The target is a DUF4145 domain-containing protein from Candidatus Berkelbacteria: MKKKSREIEVFDMIVGGIGRIFSRPFQKIFSSGKKISWQEVEDEFRRLDGIMRLGGEAHFRQAVIEADNFLDKVLKSRGALGKTLGERLKNIEKKFNQVGYQSAWNGHKLRNRIVHEHQFELLSREAQKALSNLKNAIKDLV

The starting binder is an antibody Fv, numbered sequentially along each chain: VH: EVQLQQSGPELVKPGASVKISCKASGYTITDHPFNWVKQSHGKSLEWIGNINLRRGRISYNQKFKGKATLTVDKSSTTAYMELRSLTSEDSAVYYCTRVEIGDLYSAYWGQGTTLTVSS VL: DIVMTQSHKFMSTSVGDRVSITCKASQDVSFFLAWYQQKPGQSPKLLIYSADTRATGVPDRFTGSGSGTDFTFTISSVQAEDLAVYYCQQLYSDTSTFGGGTKLEIK

Backbone model:
Amino acid sequence: MKKKSREIEVFDMIVGGIGRIFSRPFQKIFSSGKKISWQEVEDEFRRLDGIMRLGGEAHFRQAVIEADNFLDKVLKSRGALGKTLGERLKNIEKKFNQVGYQSAWNGHKLRNRIVHEHQFELLSREAQKALSNLKNAIKDLV
Amino acid sequence: EVQLQQSGPELVKPGASVKISCKASGYTITDHPFNWVKQSHGKSLEWIGNINLRRGRISYNQKFKGKATLTVDKSSTTAYMELRSLTSEDSAVYYCTRVEIGDLYSAYWGQGTTLTVSS
Amino acid sequence: DIVMTQSHKFMSTSVGDRVSITCKASQDVSFFLAWYQQKPGQSPKLLIYSADTRATGVPDRFTGSGSGTDFTFTISSVQAEDLAVYYCQQLYSDTSTFGGGTKLEIK
Repeated sequence: MKKKSREIEVFDMIVGGIGRIFSRPFQKIFSSGKKISWQEVEDEFRRLDGIMRLGGEAHFRQAVIEADNFLDKVLKSRGALGKTLGERLKNIEKKFNQVGYQSAWNGHKLRNRIVHEHQFELLSREAQKALSNLKNAIKDLV
Repeated sequence: EVQLQQSGPELVKPGASVKISCKASGYTITDHPFNWVKQSHGKSLEWIGNINLRRGRISYNQKFKGKATLTVDKSSTTAYMELRSLTSEDSAVYYCTRVEIGDLYSAYWGQGTTLTVSS
Repeated sequence: DIVMTQSHKFMSTSVGDRVSITCKASQDVSFFLAWYQQKPGQSPKLLIYSADTRATGVPDRFTGSGSGTDFTFTISSVQAEDLAVYYCQQLYSDTSTFGGGTKLEIK
């Protein structure tokens, strides 16, 4: 898994400070200042793993859905635009490597089956794969 | 129902260039990448790279940077691979493949294009 | 690059036998592994993806198992038409790589 630097954001804050006083709403000039830290990612992954260890289909569903929600939080923190997670994925595609992008879609496709297919039964193996995919996508973005 | 039709076999001299085409049919979504794979005679498969039709995003195996150039024609859903400065080591069967979005695995394969580089 | 090693280049078996083909990754690839069958004169065909999931239309005698670095492809009862070369492929890294292939010969 490749690491990404977070120091590039500091340059944007320095350059933008003077020009904003007189011309436009700061909300559109400032991208979200909430970067998701590596510590927050590790804490969330540990929490999700804990849910999986409780066992049973309900916990498998919970873990996948919550991992998908965390991916969306990370997408928004990277400035991804769109009304749905799928639109945000397409909007920010160039920030992923190819494996990370496909992993995001793979995990999100299972989450969509969980919430839209009334009789879908989620096995531990399928949940583990989806969780691994969603984690891989999150790591690629942080 | 998805079909990948590749251009026919090529016999070329060393030092030349060749351009292999891969036309998708039954394919309505342009977000799915095309992959290219090399198979030398009696040997394993090597991934060359991929290209996304809609965005033109290209990833190469480092081994093939400078040898292969991937392009697309979005209007005809055709991917192309150009191989330059050909040597006998470039003689192989070349495949194009397609994956579905969210899948990493090559479910659809073209018929292959045999390239022979001979003096 | 992640090196994929198939320890046997050739295997000889008989119709009805159980055969297993191994694939070892030089580093952890989780479950991002596929198995392909290539019959003489044909393009490769996807049999197994995500380490253990059969592709559509693939007979249930073909199975996959493993995760991480050690993977196994098994044919539970070999048929005459299973004469082919079998390849593993990792799809974990940005540069995908294949194993060297294992040719299955049917007596």

The site is largely helical and polar, spanning target K90 to K109 and R125 to D140. The heavy chain initially meets target E93, Q98, Q102, W105, N106 and K109, while the light chain reaches N97, R125, K129, S132 and N133. All structures and outcomes here are computed predictions, untested by experiment.

Problem 1. In the starting design, heavy-chain D31 has no steady target contact, and heavy-chain R57 grazes target E93 and K94. What does D31F + R57Y do?

Solution. The modelled interaction gets weaker, so the starting design remains the current lead. The variant cannot be placed reliably, leaving no contacts to explain why.

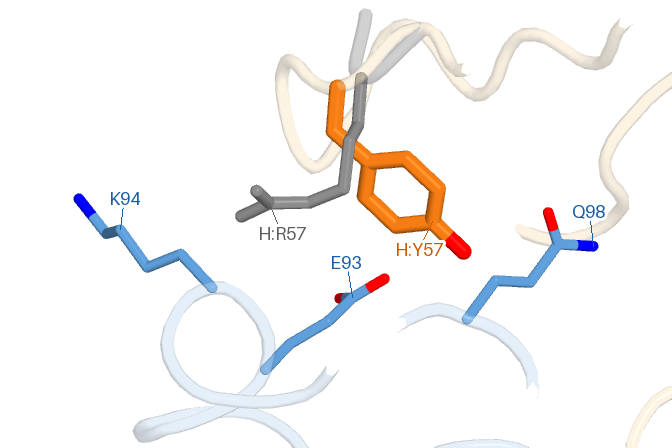
Heavy-chain R57Y is overlaid near target E93, K94 and Q98, with the old side chain gray, the new one orange and target residues blue. The close-ups each come from a single predicted structure, whose polar contacts are dashed; the text counts only contacts that most of the models share.

Problem 2. Heavy-chain S59 lacks a steady partner, while heavy-chain D103 brushes target Q102, N106 and K109. How does S59D + D103S fare?

Solution. The pair is predicted to impair binding and is dropped. No dependable pose emerges, and either change could be responsible.

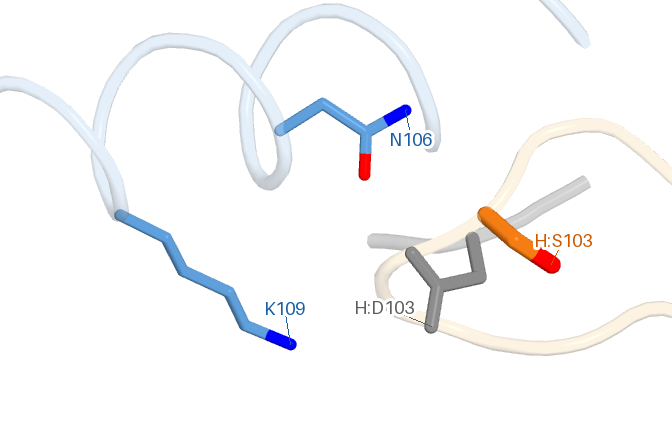
Heavy-chain D103S is shown with target N106 and K109.

Problem 3. Heavy-chain L104 rests against target Q102, and light-chain S93 just reaches target V99. What follows from L104V + S93L?

Solution. The modelled interface deteriorates, and the current lead stays. With the variant's placement uncertain, the cause remains open.

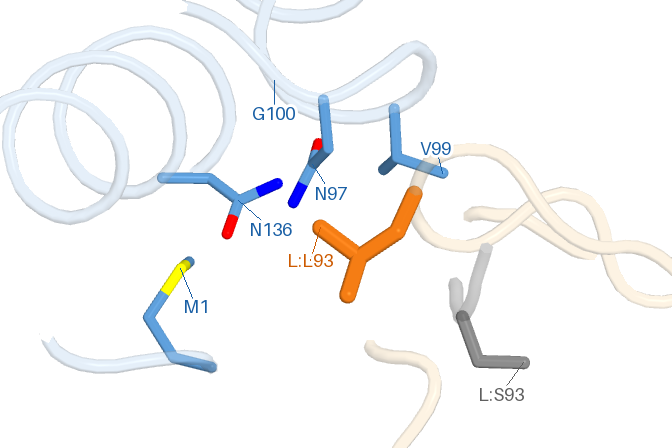
Light-chain S93L is overlaid near target N97, V99 and N136.

Problem 4. Heavy-chain P33, in CDR-H1, lightly touches target Q98 and Q102, and heavy-chain L104, in CDR-H3, lies against that same Q102. What about P33F + L104H?

Solution. The modelled interaction gets far stronger, and this variant becomes the current lead. The pose shifts: heavy-chain F33 nestles against target E93, N97, Q98 and Y101, and heavy-chain H32 gains hydrogen bonds to target E93. Heavy-chain H104 has no steady contact, and heavy-chain G102 loses its bonds to target Q102 and N106. The broad aromatic ring plausibly fills space that proline cannot, although neither change is tested alone.

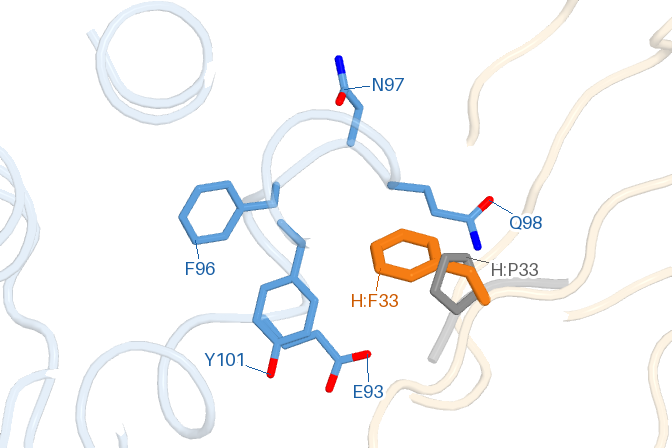
Heavy-chain P33F is overlaid among target E93, F96, N97, Q98 and Y101.

Problem 5. Heavy-chain I101 packs against target Y101, Q102 and W105, and light-chain F32 against target S132, N133 and N136. How does I101R + F32W compare with the current lead?

Solution. It is predicted to impair binding severely and is discarded. There is no trustworthy pose, but adding charge at one packed position and bulk at another may disrupt the fit.

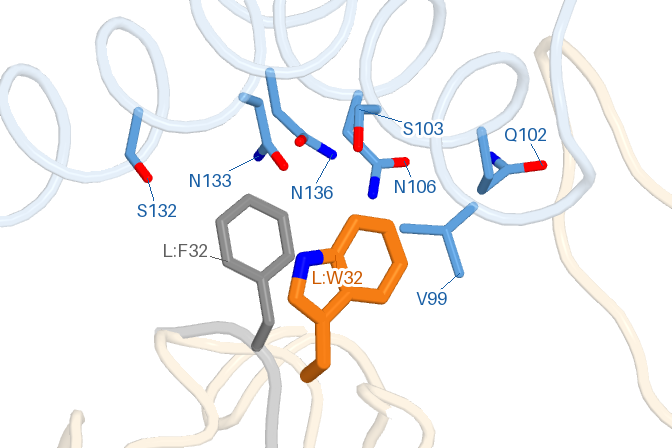
Light-chain F32W appears with target V99, S132, N133 and N136.

Problem 6. Heavy-chain R57 now hydrogen-bonds to the backbone of target K94 and K95, lies along K95, F96 and N97, and forms a salt bridge with D140. Light-chain D52 pairs with target R125 and K129, near the like-charged E126. What happens with R57N + D52W?

Solution. The modelled interface deteriorates sharply, so the current lead stands. The variant has no reliable placement; a likely reason is that neither replacement can form salt bridges.

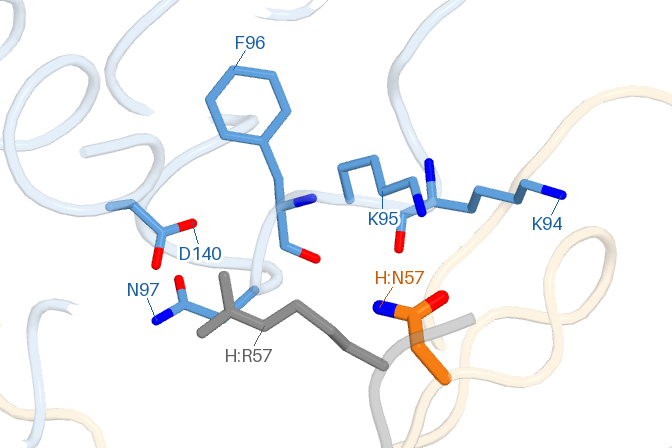
Heavy-chain R57N is overlaid beside target K94, K95, F96, N97 and D140.

Problem 7. Heavy-chain N35 hydrogen-bonds to target Q98, while light-chain D52 bridges target R125 and K129. What is the effect of N35Y + D52Y?

Solution. A much weaker modelled interaction rules this pair out. Its geometry is uncertain, but bulky tyrosines probably substitute poorly for a compact amide and a negative charge.

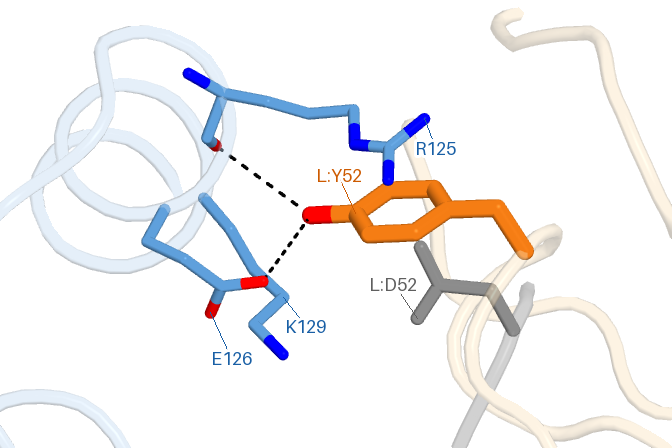
Light-chain D52Y is shown with target R125, E126 and K129.

Problem 8. Heavy-chain G56 skims target K94, and heavy-chain Y105 both packs against and hydrogen-bonds to target Q102 and N106. How does G56R + Y105I turn out?

Solution. The modelled interaction weakens, and neither change is kept. Heavy-chain R56 touches target K94 but brings positive charge near both K94 and K95, while heavy-chain R57 loses its backbone bond to K94. Heavy-chain I105 only grazes target N106. Repulsion and lost hydrogen bonds may both contribute.

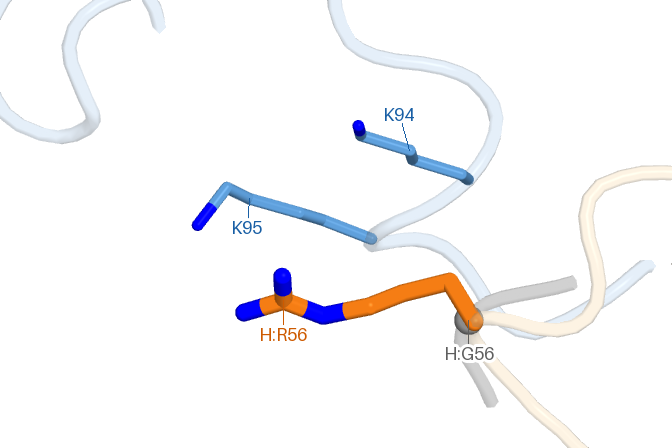
Heavy-chain G56R appears beside target K94 and K95.

Problem 9. Heavy-chain D31 sits against target Y101, near the like-charged E93, and light-chain A51 brushes target R125. What does D31Y + A51Q bring?

Solution. This trial is predicted to impair binding, leaving the current lead in place. Heavy-chain Y31 leans on target E93, and light-chain Q51 skims target K129. Some contacts form elsewhere, but heavy-chain N52 loses its hydrogen bond to target E93 and light-chain D52 its salt bridge to target R125, losses that may outweigh the gains.

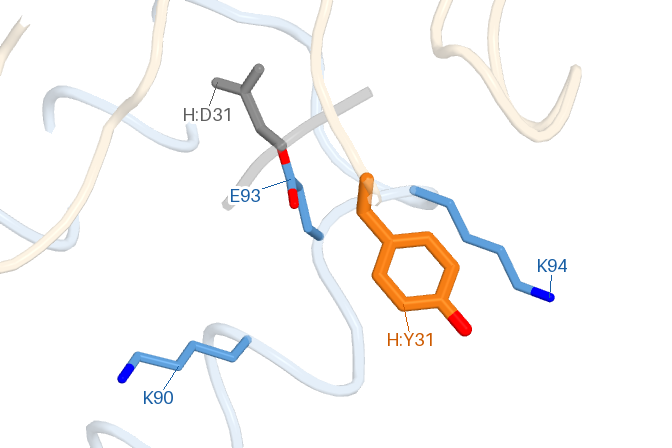
Heavy-chain D31Y is overlaid near target K90, E93 and K94.

Problem 10. Heavy-chain T30 makes glancing contact with target E93 and Y101, as heavy-chain D103 does with target K109. What comes of T30V + D103E?

Solution. Predicted binding is about the same, and the current lead is retained. Heavy-chain V30 makes a backbone hydrogen bond to target Y101 and packs against W105, while heavy-chain E103 has no steady partner. Packing lost at heavy-chain D31 and light-chain L91 may offset the gains.

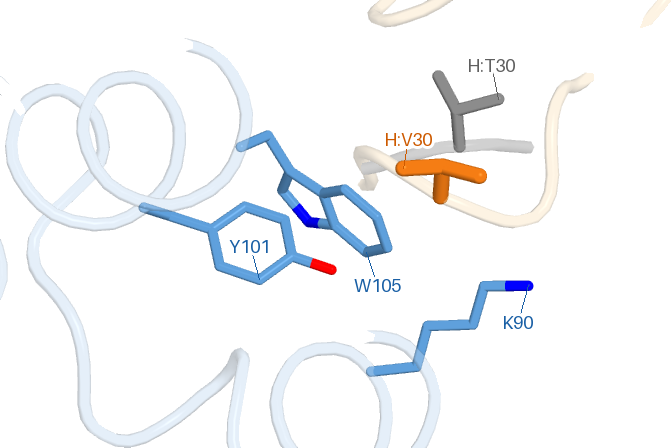
Heavy-chain T30V is shown with target K90, Y101 and W105.

Problem 11. Light-chain S50 hydrogen-bonds through its backbone to target K129, and light-chain D94 hydrogen-bonds to target N97. How does S50A + D94G fare?

Solution. The modelled interaction is essentially unchanged, and the pair is not adopted. Light-chain A50 keeps the backbone bond, which needs no hydroxyl. Light-chain G94 merely brushes target N97, suggesting that the lost bond matters little.

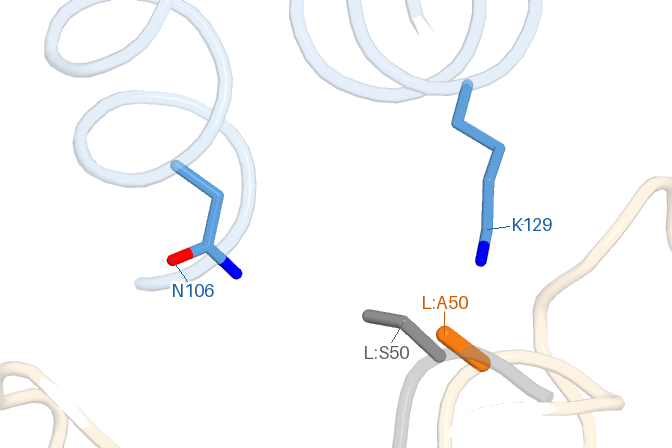
Light-chain S50A appears with target N106 and K129.

Problem 12. Light-chain F32 lies against target S132, N133 and N136, and light-chain D52 pairs with target R125 and K129. What follows from F32Y + D52S?

Solution. The modelled interface deteriorates greatly, so both changes are dropped. In a shifted pose, light-chain Y32 touches and hydrogen-bonds to target N133, light-chain S52 has no steady contact, and heavy-chain H32 loses its bonds to target E93. Large and small replacements for light-chain D52 alike accompany steep declines, which points to its charge, though none is tested alone.

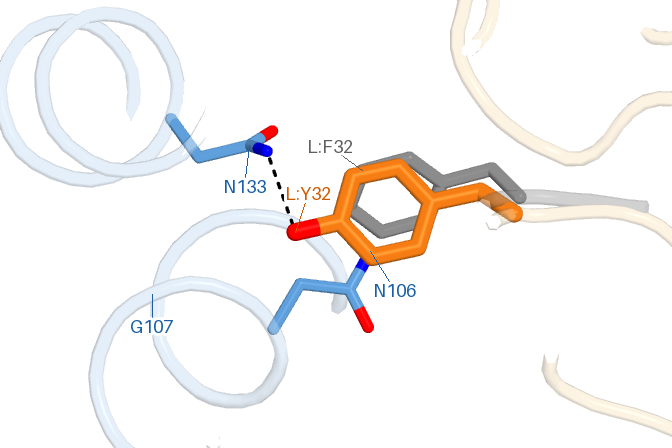
Light-chain F32Y is overlaid near target N106, G107 and N133.

Problem 13. Heavy-chain V99 lightly contacts target Q98 and Q102, while heavy-chain H104 has no steady partner. What does V99H + H104R do?

Solution. The modelled interaction gets weaker, and the current lead holds. Heavy-chain H99 hydrogen-bonds to target Q98, and heavy-chain R104 engages target Q102 and S103. However, packing disappears between heavy-chain F33 and target Y101, and between heavy-chain I101 and target Q102. New hydrogen bonds, which must compete with water, may not repay that loss.

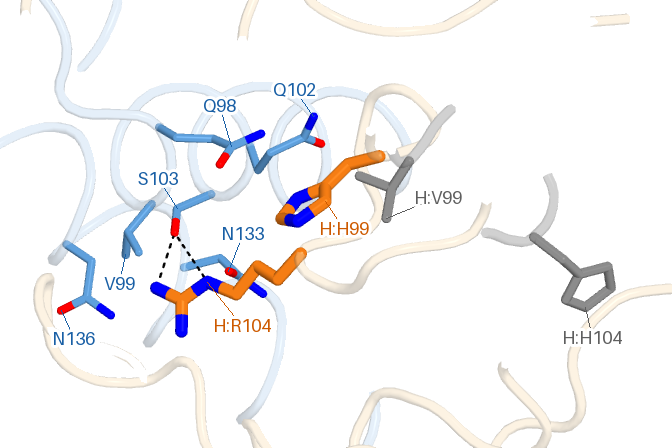
Heavy-chain V99H + H104R is overlaid among target Q98, V99, Q102 and S103.

Problem 14. Heavy-chain D31 touches target Y101 near the acidic E93, and heavy-chain Y105 packs against and hydrogen-bonds to target Q102 and N106. What about D31S + Y105E?

Solution. The pair is predicted to improve binding and joins the current lead. Heavy-chain S31 only grazes target E93 and Y101, while heavy-chain E105 keeps the hydrogen bonds to target Q102 and N106. Serine may relieve repulsion without the bulk of phenylalanine or tyrosine, and glutamate preserves bonding that isoleucine cannot. Their separate contributions are unknown.

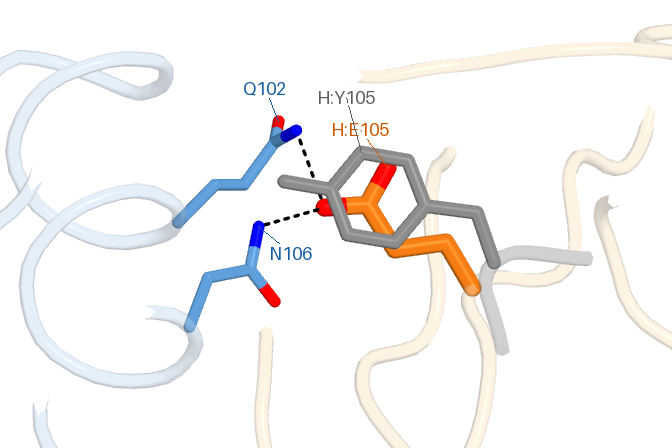
Heavy-chain Y105E is shown with target Q102 and N106.

Problem 15. Light-chain F31 rests on target R125, Q128 and K129, and light-chain T53 hydrogen-bonds to that K129. How does F31K + T53L compare?

Solution. The modelled interaction becomes far weaker, and the variant is set aside. Light-chain K31 still touches target K129 but puts positive charge beside it and R125. Light-chain L53 has no steady contact, and heavy-chain E105 loses its bond to target N106. Repulsion probably compounds the missing hydrogen bonds.

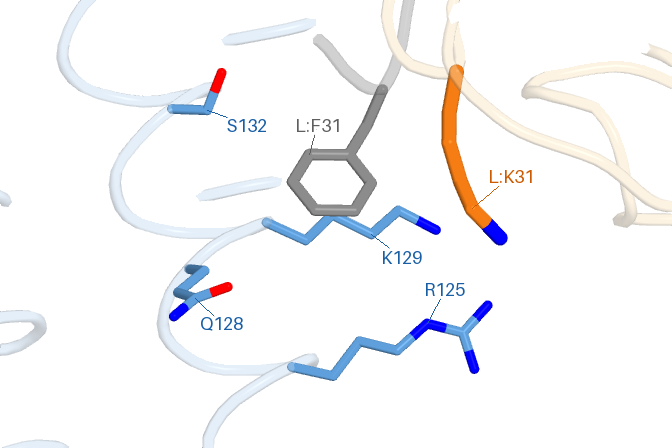
Light-chain F31K appears among target R125, Q128, K129 and S132.

Problem 16. Light-chain S30 hydrogen-bonds to target S132, and light-chain L91 packs against target V99. What happens with S30Q + L91P?

Solution. The modelled interface improves, and both changes are carried forward. Light-chain Q30 retains the bond to target S132. Light-chain P91 scarcely reaches target V99, but light-chain F32 now packs there, while heavy-chain I101 loses its packing against target Q102. Local repacking may help, though the contacts do not clearly explain the gain.

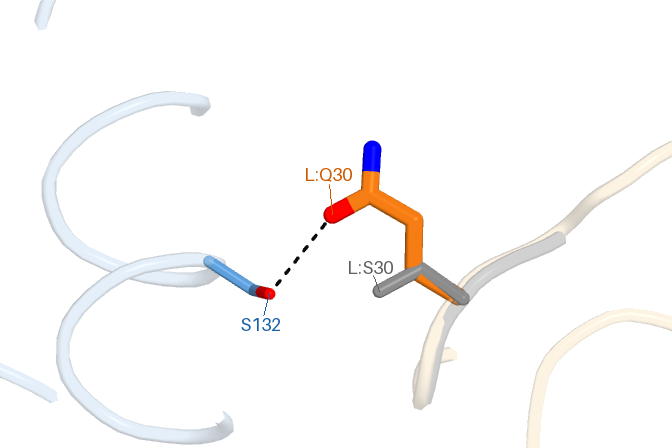
Light-chain S30Q is shown beside target S132.

Problem 17. Light-chain Q30 hydrogen-bonds to target S132, and light-chain Y49, in the framework, skims target N106. What is the effect of Q30H + Y49S?

Solution. Predicted binding stays about level, so the current lead remains. Light-chain H30 just brushes target S132, light-chain S49 has no steady contact, and heavy-chain I101 regains packing against target Q102. The bond to S132 appears dispensable or compensated.

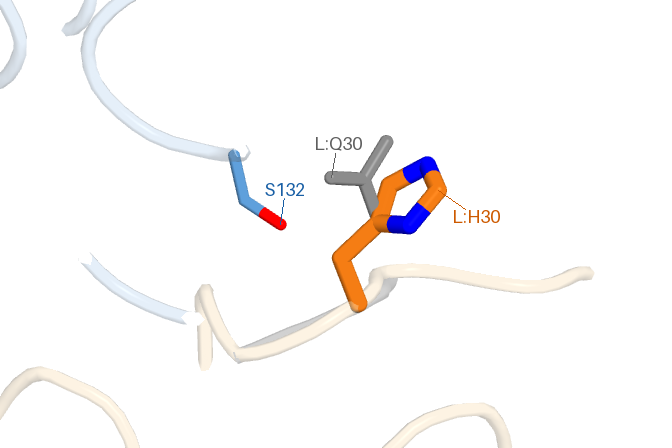
Light-chain Q30H appears beside target S132.

The best design comes from trial 16 and is predicted to bind far better than the start, with a confidently modelled interface. It carries heavy-chain D31S + P33F + L104H + Y105E and light-chain S30Q + L91P.

Its sequence is: VH: EVQLQQSGPELVKPGASVKISCKASGYTITSHFFNWVKQSHGKSLEWIGNINLRRGRISYNQKFKGKATLTVDKSSTTAYMELRSLTSEDSAVYYCTRVEIGDHESAYWGQGTTLTVSS VL: DIVMTQSHKFMSTSVGDRVSITCKASQDVQFFLAWYQQKPGQSPKLLIYSADTRATGVPDRFTGSGSGTDFTFTISSVQAEDLAVYYCQQPYSDTSTFGGGTKLEIK

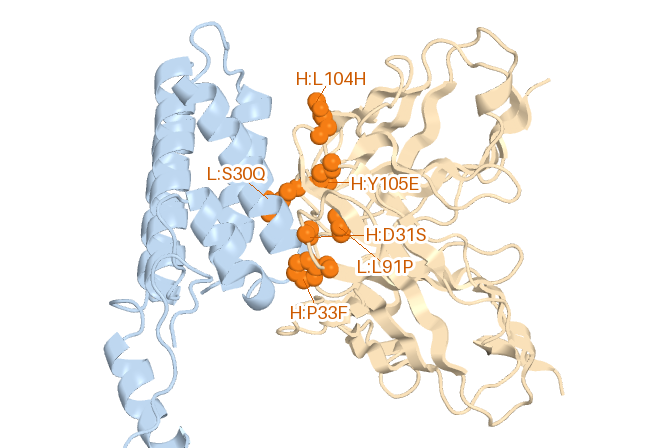
The whole final complex shows the target in pale blue and the binder in pale orange, with side chains that differ from the start as orange spheres.

Because changes come in pairs, preferences at single positions are inferences. On the heavy chain, the predictions favor an aromatic F33 against target E93, N97, Q98 and Y101, and a hydrophobic I101 against target Y101 and W105. Polar partners surround this packing: heavy-chain H32, N52 and R54 for target E93, heavy-chain N35 and N50 for target Q98, and a hydrogen-bonding residue such as heavy-chain E105 for target Q102 and N106. The long, positive heavy-chain R57 follows target K94 to N97 and reaches D140. A small, neutral side chain seems to suit heavy-chain position 31.

On the light chain, the predictions favor an acidic D52 facing target R125 and K129, supported by a polar T53 and phenylalanines at 31 and 32. They disfavor removing those salt bridges, adding positive charge near target K94, K95, R125 or K129, placing aromatics at heavy-chain position 31, and trading established packing for extra hydrogen bonds.